Tuning a minibinder against a Colwellia helix-hairpin-helix protein

The target is a helix-hairpin-helix domain-containing protein from Colwellia, or possibly one domain of it.

Target sequence: MIKFSKILLVCLTFTFASLSFAESAGGNDPNANVNQVDERIDINHADIKTLSLLKGIGMKKAAAIVKYRNENGKFISVEDLLNVTGIGEQILALNKSKLTI

Starting binder: SDAMRIEIIETLMDLYKKGPGELEKHADEVAIGIFILGANSYSETEQRLAAELKRLYNNGASKKAMTAVAIRFIPALD

In silico complex, binder last:
């Protein structure tokens, strides 16, 4: 309770203004070669916002993917998504053609 | 940052599981977390609900009124 309130207030004073403008400005596109991209989503590097574009994957499941790879290391295959809470065979099958590692 | 968004999502989900009373108890902090998530969302539903909650927050709405919107937002994160 107190931890949640204190952490959010501190983050908001520094990151809310920066977060709004920095993420809108996008920073540099580290992949300047996005012309003619096949639109595959790299599950080892995509952020929560990008992962939430996948079918059946909202912000909750996208956050779970990022948390899992931060704690357990990079995915070795797209099938390793099955280890993430809330991602089952149906969701994997819906998105498999859109995923890369 | 993804680390901050993960913490907000997990906290909102935890409060949601505990019930509307816990969300209402922390209504202001819940609202701020929802503003952060909604600003960084491709979902029209999340954007609309976050904007509705922001209007309530800015207009001094009751914790109960704000919680009613939060209860609709949090499941939409799925």

Every structure and every effect on binding described here is a computer prediction, not a measurement.

The first mutant is Arg72Glu, at a site in the binder's fourth helix with no lasting target contact. Which is predicted to bind more tightly, the mutant or the starting design? The mutant, which becomes the running best. The binder settles differently, but Glu72 makes no lasting contact either. Trading positive charge for negative may suit the target's lysine-rich surface from a distance.

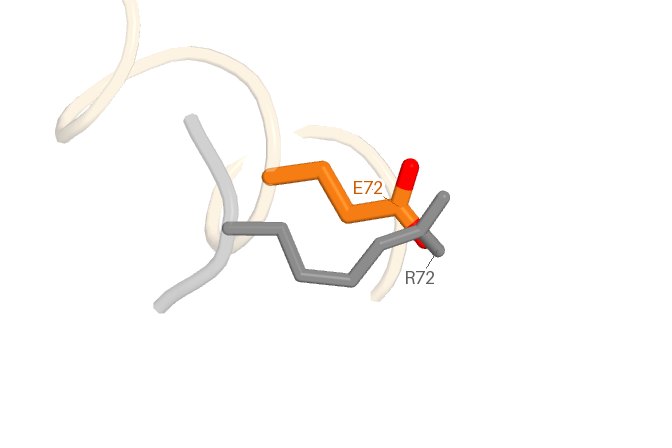
Arg72Glu, with the old side chain in gray and the new one in orange; target residues, blue in the close-ups, are too distant to appear here. Here and below, any dashes link polar atoms that lie close in one sampled model; some don't hold up in repeat predictions, and the text doesn't count them.

Arg55Glu makes the same charge reversal in the binder's third helix, where Arg55 also stays clear of the target. Is it a predicted improvement on the running best? No, the two are roughly equal, and Arg55 stays. The pose moves without bringing Glu55 into contact, so extra negative charge does not appear to be enough on its own.

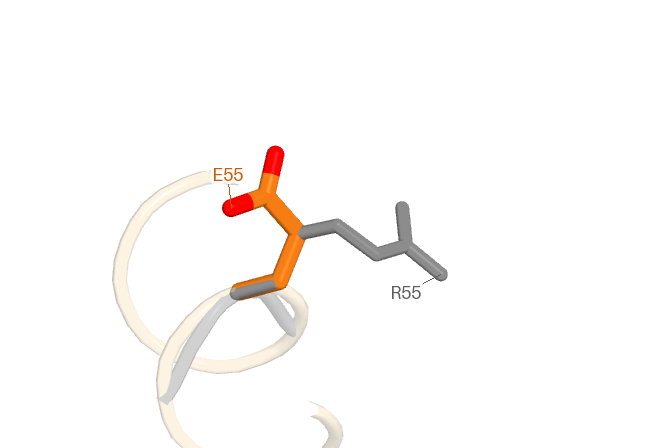
Arg55Glu, with the old binder laid onto the new pose and no target residue near enough to draw.

The binder's Asp2, in its first helix, rests against target Asp47 and Ile48 and hydrogen bonds to the Ile48 backbone. How would Asp2Gly change the modelled interaction? It would weaken it greatly, and the swap is dropped. The mutant cannot be placed on the target with confidence. Glycine has no side chain to supply the packing or the bond, which suggests that Asp2 anchors this end of the helix.

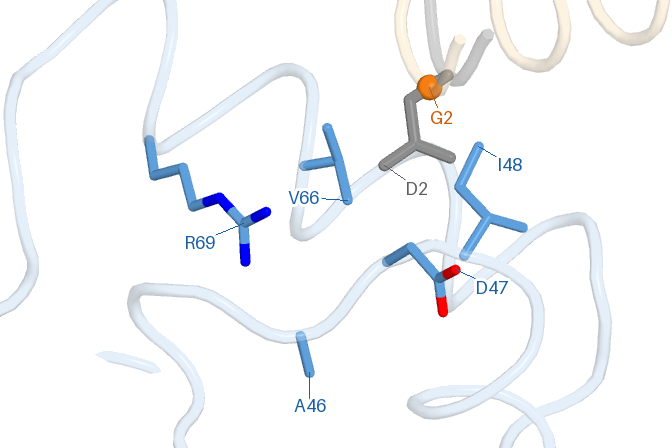
Asp2Gly, laid onto the earlier design's pose, with target Ala46, Asp47, Ile48, Val66 and Arg69.

Next door, Ser1 is the binder's loose tip and has no regular partner on the target. Would Ser1Asp tighten or loosen the predicted grip? Likely neither, so serine stays. Asp1 finds no partner of its own. A change of pose brings binder Glu29 against target Phe4, to no evident benefit.

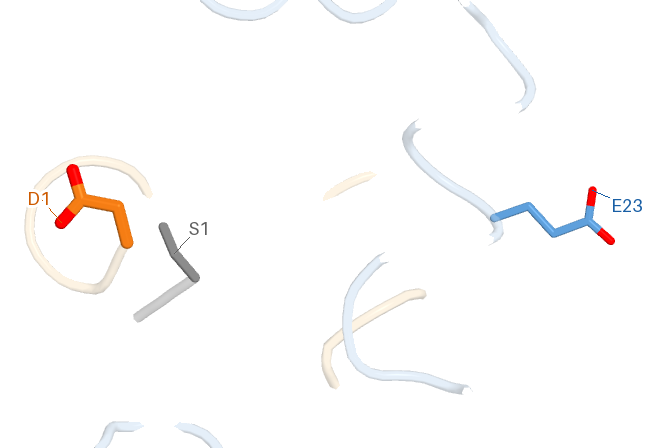
Ser1Asp, shown with target Glu23.

Asp14, further along the binder's first helix, only grazes target Ile2. Could Asp14Gly cost the binder some of its grip? No, the computed grip stays about as before, and the running best stands. Gly14 has no lasting contact. As the binder moves, its Met4 meets target Cys11, its Asp2 nears the like-charged Asp47, and its Asn40 leaves Lys49. The brush with Ile2 was probably worth little.

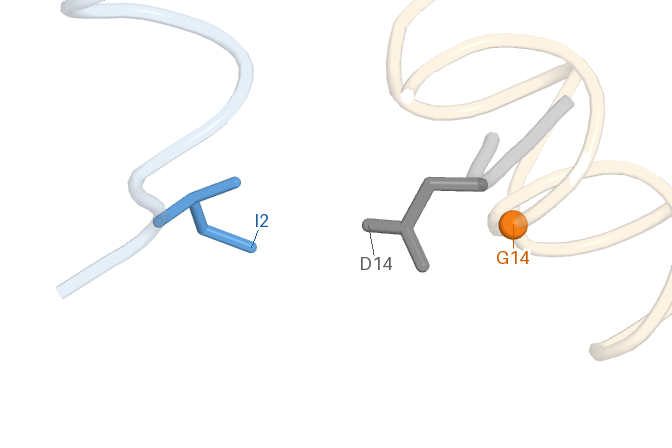
Asp14Gly, shown with target Ile2.

Asp2Arg puts a long, positive side chain where the binder's aspartate meets target Asp47 and the Ile48 backbone. Which should bind more tightly, this mutant or the running best? The running best, by a wide predicted margin. Arginine might look like a natural partner for Asp47, yet no reliable placement emerges. It probably cannot reproduce the compact fit and hydrogen bonding of aspartate.

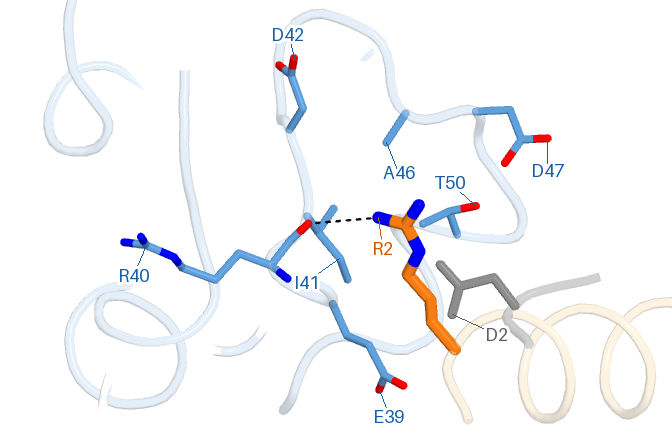
Asp2Arg, with target residues including Glu39, Asp42, Ala46, Asp47 and Thr50.

Ile36Ala trims a hydrophobic side chain in the binder's second helix that has no consistent hold on the target. Does it improve predicted binding? No, it comes out about level and is set aside. The pose changes, and Ala36 has no hold either, so the missing bulk seems to have mattered little in this design.

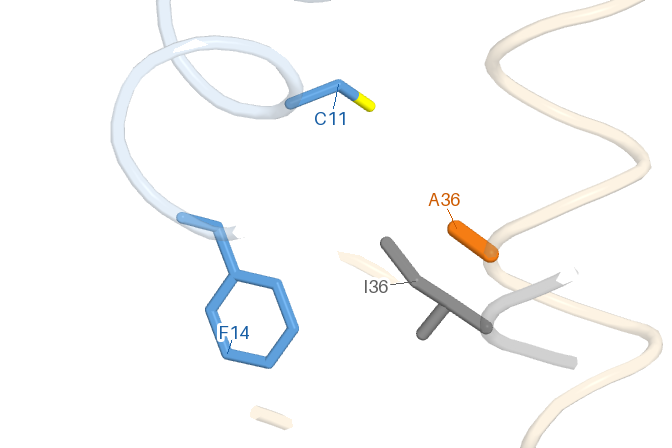
Ile36Ala, shown with target Cys11 and Phe14.

Pro75 lies in the binder's fourth helix, just ahead of its tail, and makes no sustained target contact. What would Pro75Glu do to the computed interaction? It would strengthen it greatly, and this mutant, carrying Glu72 and Glu75, is the new running best.

Glu75 does not engage the target itself, but the interface rearranges. Binder Ile9 and Leu77 now lean on target Lys60, while binder Met13 leaves it. Leu77 gives up its packing and backbone hydrogen bond with target Met59, and binder Asp2 sits close to Asp47. Removing proline's rigid ring may let the tail settle better, and the added negative charge may suit target Lys60 and Lys61. This one swap cannot separate the two ideas.

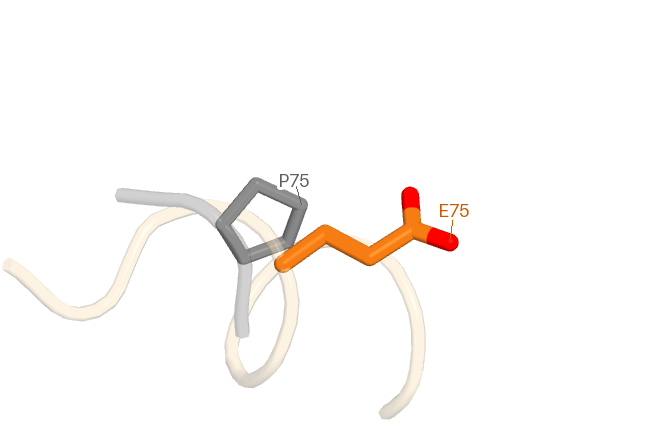
Pro75Glu, with no target residue close enough to be drawn.

In the running best, Glu7 of the binder's first helix has no stable target contact. Would the aromatic swap Glu7Phe tighten or loosen the modelled grip? Loosen it, and badly, so it is discarded. Phe7 does reach target Cys11, but the binder moves, and both Ile9 and Leu77 come off target Lys60. The new hydrophobic contact seems to come at the expense of a better overall seating.

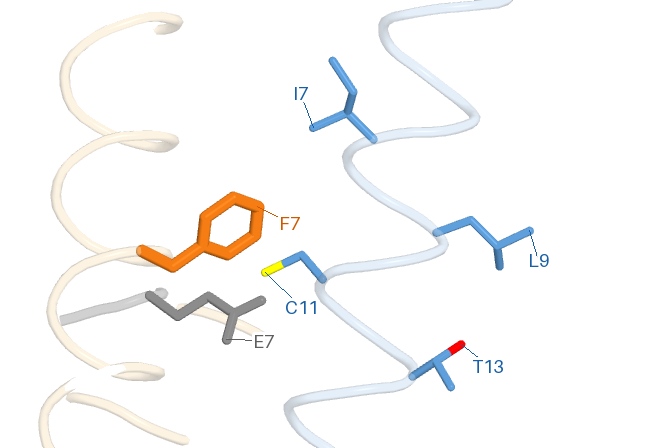
Glu7Phe, with target Ile7, Leu9, Cys11 and Thr13.

Glu7Leu puts a smaller hydrophobic residue in place of that same unengaged glutamate. Could it cost the binder some grip? Yes, the predicted grip loosens sharply, and Glu7 stays. Leu7 lies against target Lys6. Binder Ile9 and Leu77 again leave Lys60, Met13 returns to it, and Leu77 goes back to Met59, while binder Asp78 loses its backbone bond to Met59. Both hydrophobic swaps may pull the binder out of position, though both also remove a possibly useful negative charge.

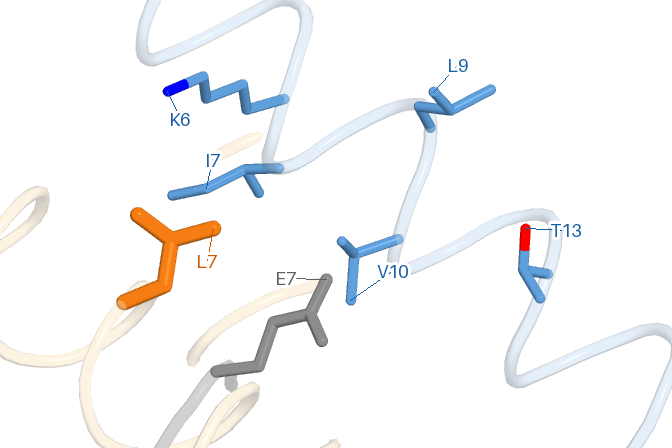
Glu7Leu, with target Lys6, Ile7, Leu9, Val10 and Thr13.

The binder ends in Asp78, whose backbone hydrogen bonds to the target backbone from Gly58 through Lys61, and which forms a salt bridge with Lys61. Between the slightly longer Asp78Glu and the running best, which is expected to bind more tightly? The running best, by far. Glu78 keeps the salt bridge, but its backbone bonds only to Gly58. Binder Leu77 returns to Met59 and Met13 to Lys60, while Asp2 loses target Val66 and Ile6 loses Ile48. In this setting, the extra length appears to unseat the tail and disturb the first helix too.

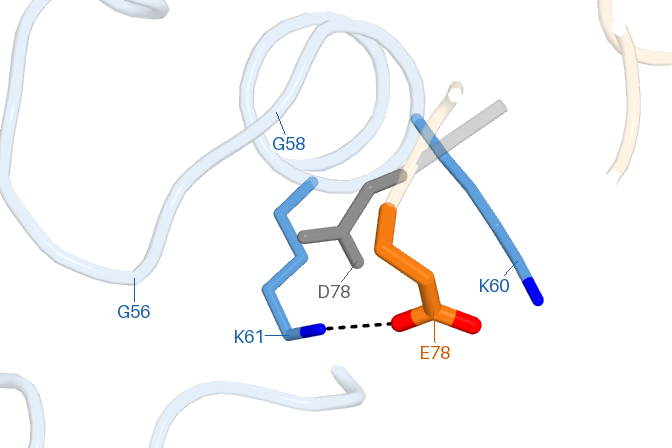
Asp78Glu, with target Gly56, Gly58, Lys60 and Lys61.

Asn40 closes the binder's second helix and lightly touches target Lys49. Is Asn40Pro predicted to be an improvement? No, it is a big step backward and is not kept. Pro40 just skims target Gly26. In the altered pose, binder Arg5 meets Ile48 and Met59 and Met13 meets Lys60, but Tyr42 loses target Leu53. Proline has no backbone NH and restricts the chain, so it may distort the turn that presents Tyr42.

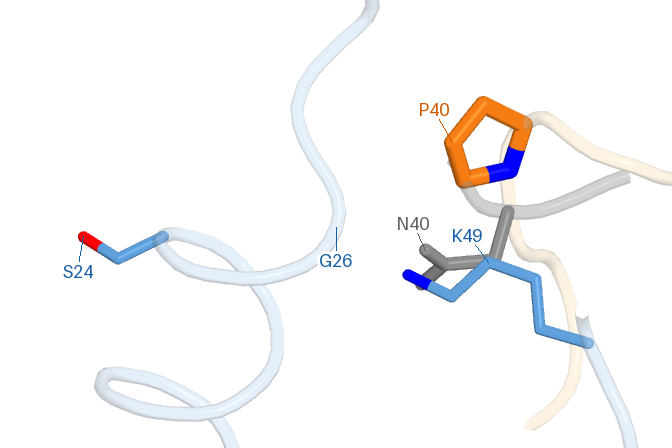
Asn40Pro, with target Ser24, Gly26 and Lys49.

In the binder's tail, Leu77 nestles against target Lys60. How would Leu77Met alter the predicted interaction? It would weaken it considerably, so leucine stays. Met77 lies on target Met59 and makes backbone hydrogen bonds to Met59 and Lys60. Binder Met13 takes Ile9's place on Lys60, Asp2 loses Val66, and Asp78 loses its backbone bond to Gly58. This resembles the arrangement before Pro75Glu, suggesting that branched leucine holds the tail in the favored position better than flexible methionine does.

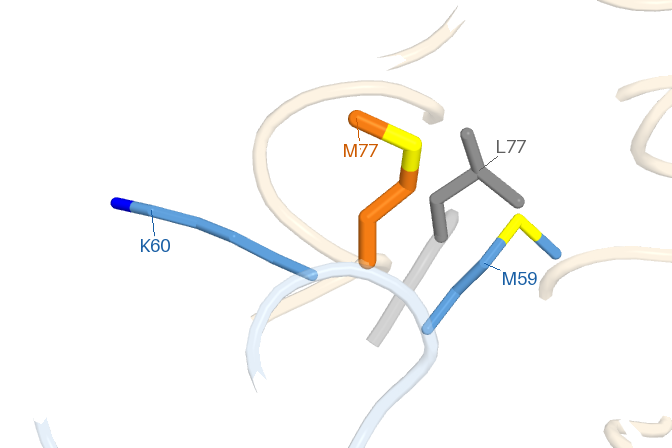
Leu77Met, with target Met59 and Lys60.

Thr11, in the binder's first helix, makes only glancing contact with target Lys6. Would Thr11Glu tighten or loosen the computed grip? Neither, it seems, and the running best is unchanged. Glu11 settles on target Ile7 and binder Glu29 finds Leu8, while binder Ile9 slips off Lys60. The gains may offset the loss, and evidently losing that Ile9 contact need not be costly by itself.

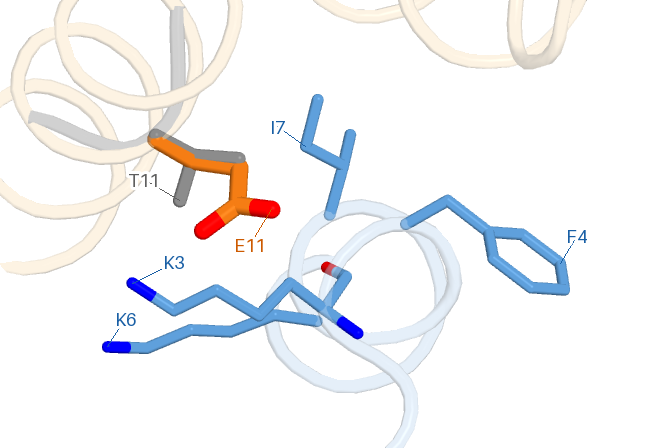
Thr11Glu, with the old binder laid onto the new pose and target Lys3, Phe4, Lys6 and Ile7 drawn.

Arg5, one helical turn from the binder's Asp2, only just reaches target Ile48. Could Arg5Met cost the binder any of its hold? No, the predicted grip tightens, and Met5 joins Glu72 and Glu75 in the running best. Met5 fits against Ile48, and binder Ser41 gains a contact with target Met59. An uncharged, hydrophobic side chain is plausibly a better neighbor for isoleucine, and it also removes a positive charge near target Lys49.

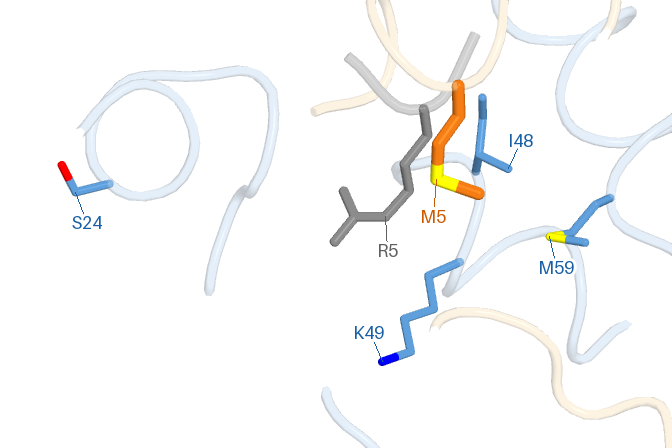
Arg5Met, with target Ser24, Ile48, Lys49 and Met59.

Ser41Leu enlarges the binder loop residue that now touches target Met59. Which has the tighter modelled binding, mutant or running best? The running best, so serine is retained. Although leucine and methionine are both hydrophobic, Leu41 makes no lasting target contact. The spot may have room only for something small, or the loop may need serine to keep its shape.

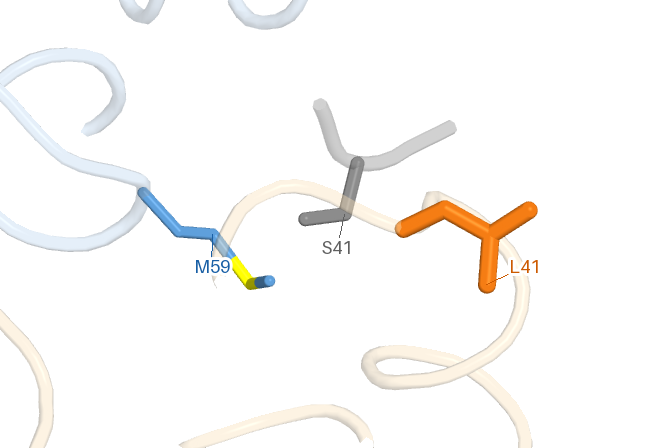
Ser41Leu, shown with target Met59.

Binder Asp2 now touches target Ile48, Val66 and the like-charged Asp47, and still hydrogen bonds to the Ile48 backbone. Does Asp2Glu, which keeps the charge, improve on the running best? No, predicted binding is much worse, and aspartate stays. Glu2 preserves the hydrogen bond and the contacts with Asp47 and Ile48, but misses Val66, and binder Ile6 comes away from target Lys67. Taken with the glycine and arginine mutants, this suggests that the site needs aspartate's short reach as well as its acidic group.

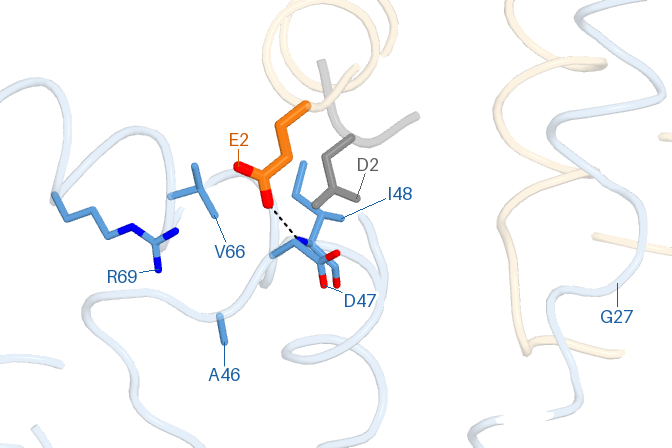
Asp2Glu, with target residues including Asp47, Ile48, Val66 and Arg69.

Asp78Glu comes up again, now in the binder that carries Met5, where Asp78 still has its backbone bonds to target Gly58 through Lys61 and its salt bridge to Lys61. How would the swap change the predicted interaction here? It likely wouldn't, and Asp78 is kept. Glu78 holds backbone bonds to Gly58 and Lys61 but loses the others, along with the salt bridge. This time the first helix keeps its contacts, perhaps steadied by Met5. The cost of a swap can evidently depend on the rest of the design.

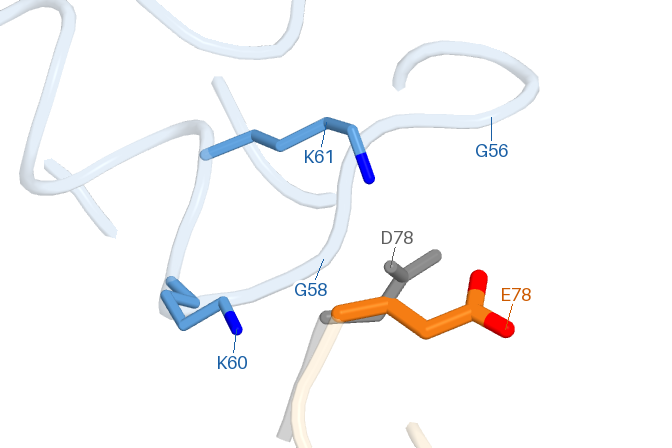
Asp78Glu in the Met5 binder, with target Gly56, Gly58, Lys60 and Lys61.

The best design overall carries Arg5Met, Arg72Glu and Pro75Glu. It is predicted to bind far better than the starting design, and its interface is modelled with confidence.

Final binder: SDAMMIEIIETLMDLYKKGPGELEKHADEVAIGIFILGANSYSETEQRLAAELKRLYNNGASKKAMTAVAIEFIEALD

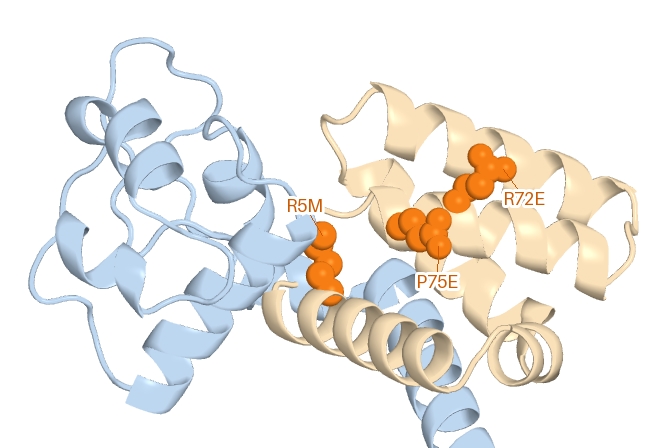
The whole final complex, with the target pale blue, the binder pale orange and the side chains that differ from the start as orange spheres.

The predictions favor a binder that holds the target at two main places. One is the patch around target Ile48, Ala63, Val66 and Lys67. It suits a short aspartate at binder position 2, bonded to the Ile48 backbone, and a hydrophobic methionine at 5. Binder Ile6 fills out this patch and Glu10 pairs with Lys67, though neither was varied.

The other is the target's stretch from Gly58 to Lys61. Here the predictions favor leucine at binder position 77 against Lys60, and aspartate at 78, offering backbone hydrogen bonds and a salt bridge to Lys61. Glutamate at 78 is at best neutral. A small serine at binder position 41 suits target Met59, which binder Ile9 and Leu37 also touch, while binder Tyr42 covers Lys49 and Leu53. Glutamates at binder positions 72 and 75 help without direct contact, whereas adding one at 55 or 11 makes little difference. Contacts with the target's N-terminal helix change from pose to pose and seem less dependable.

The predictions argue against glycine, arginine or even glutamate at binder position 2, and against phenylalanine or leucine at 7, proline at 40, leucine at 41 and methionine at 77. A new contact seems to be worth having only if it leaves both main footholds in place.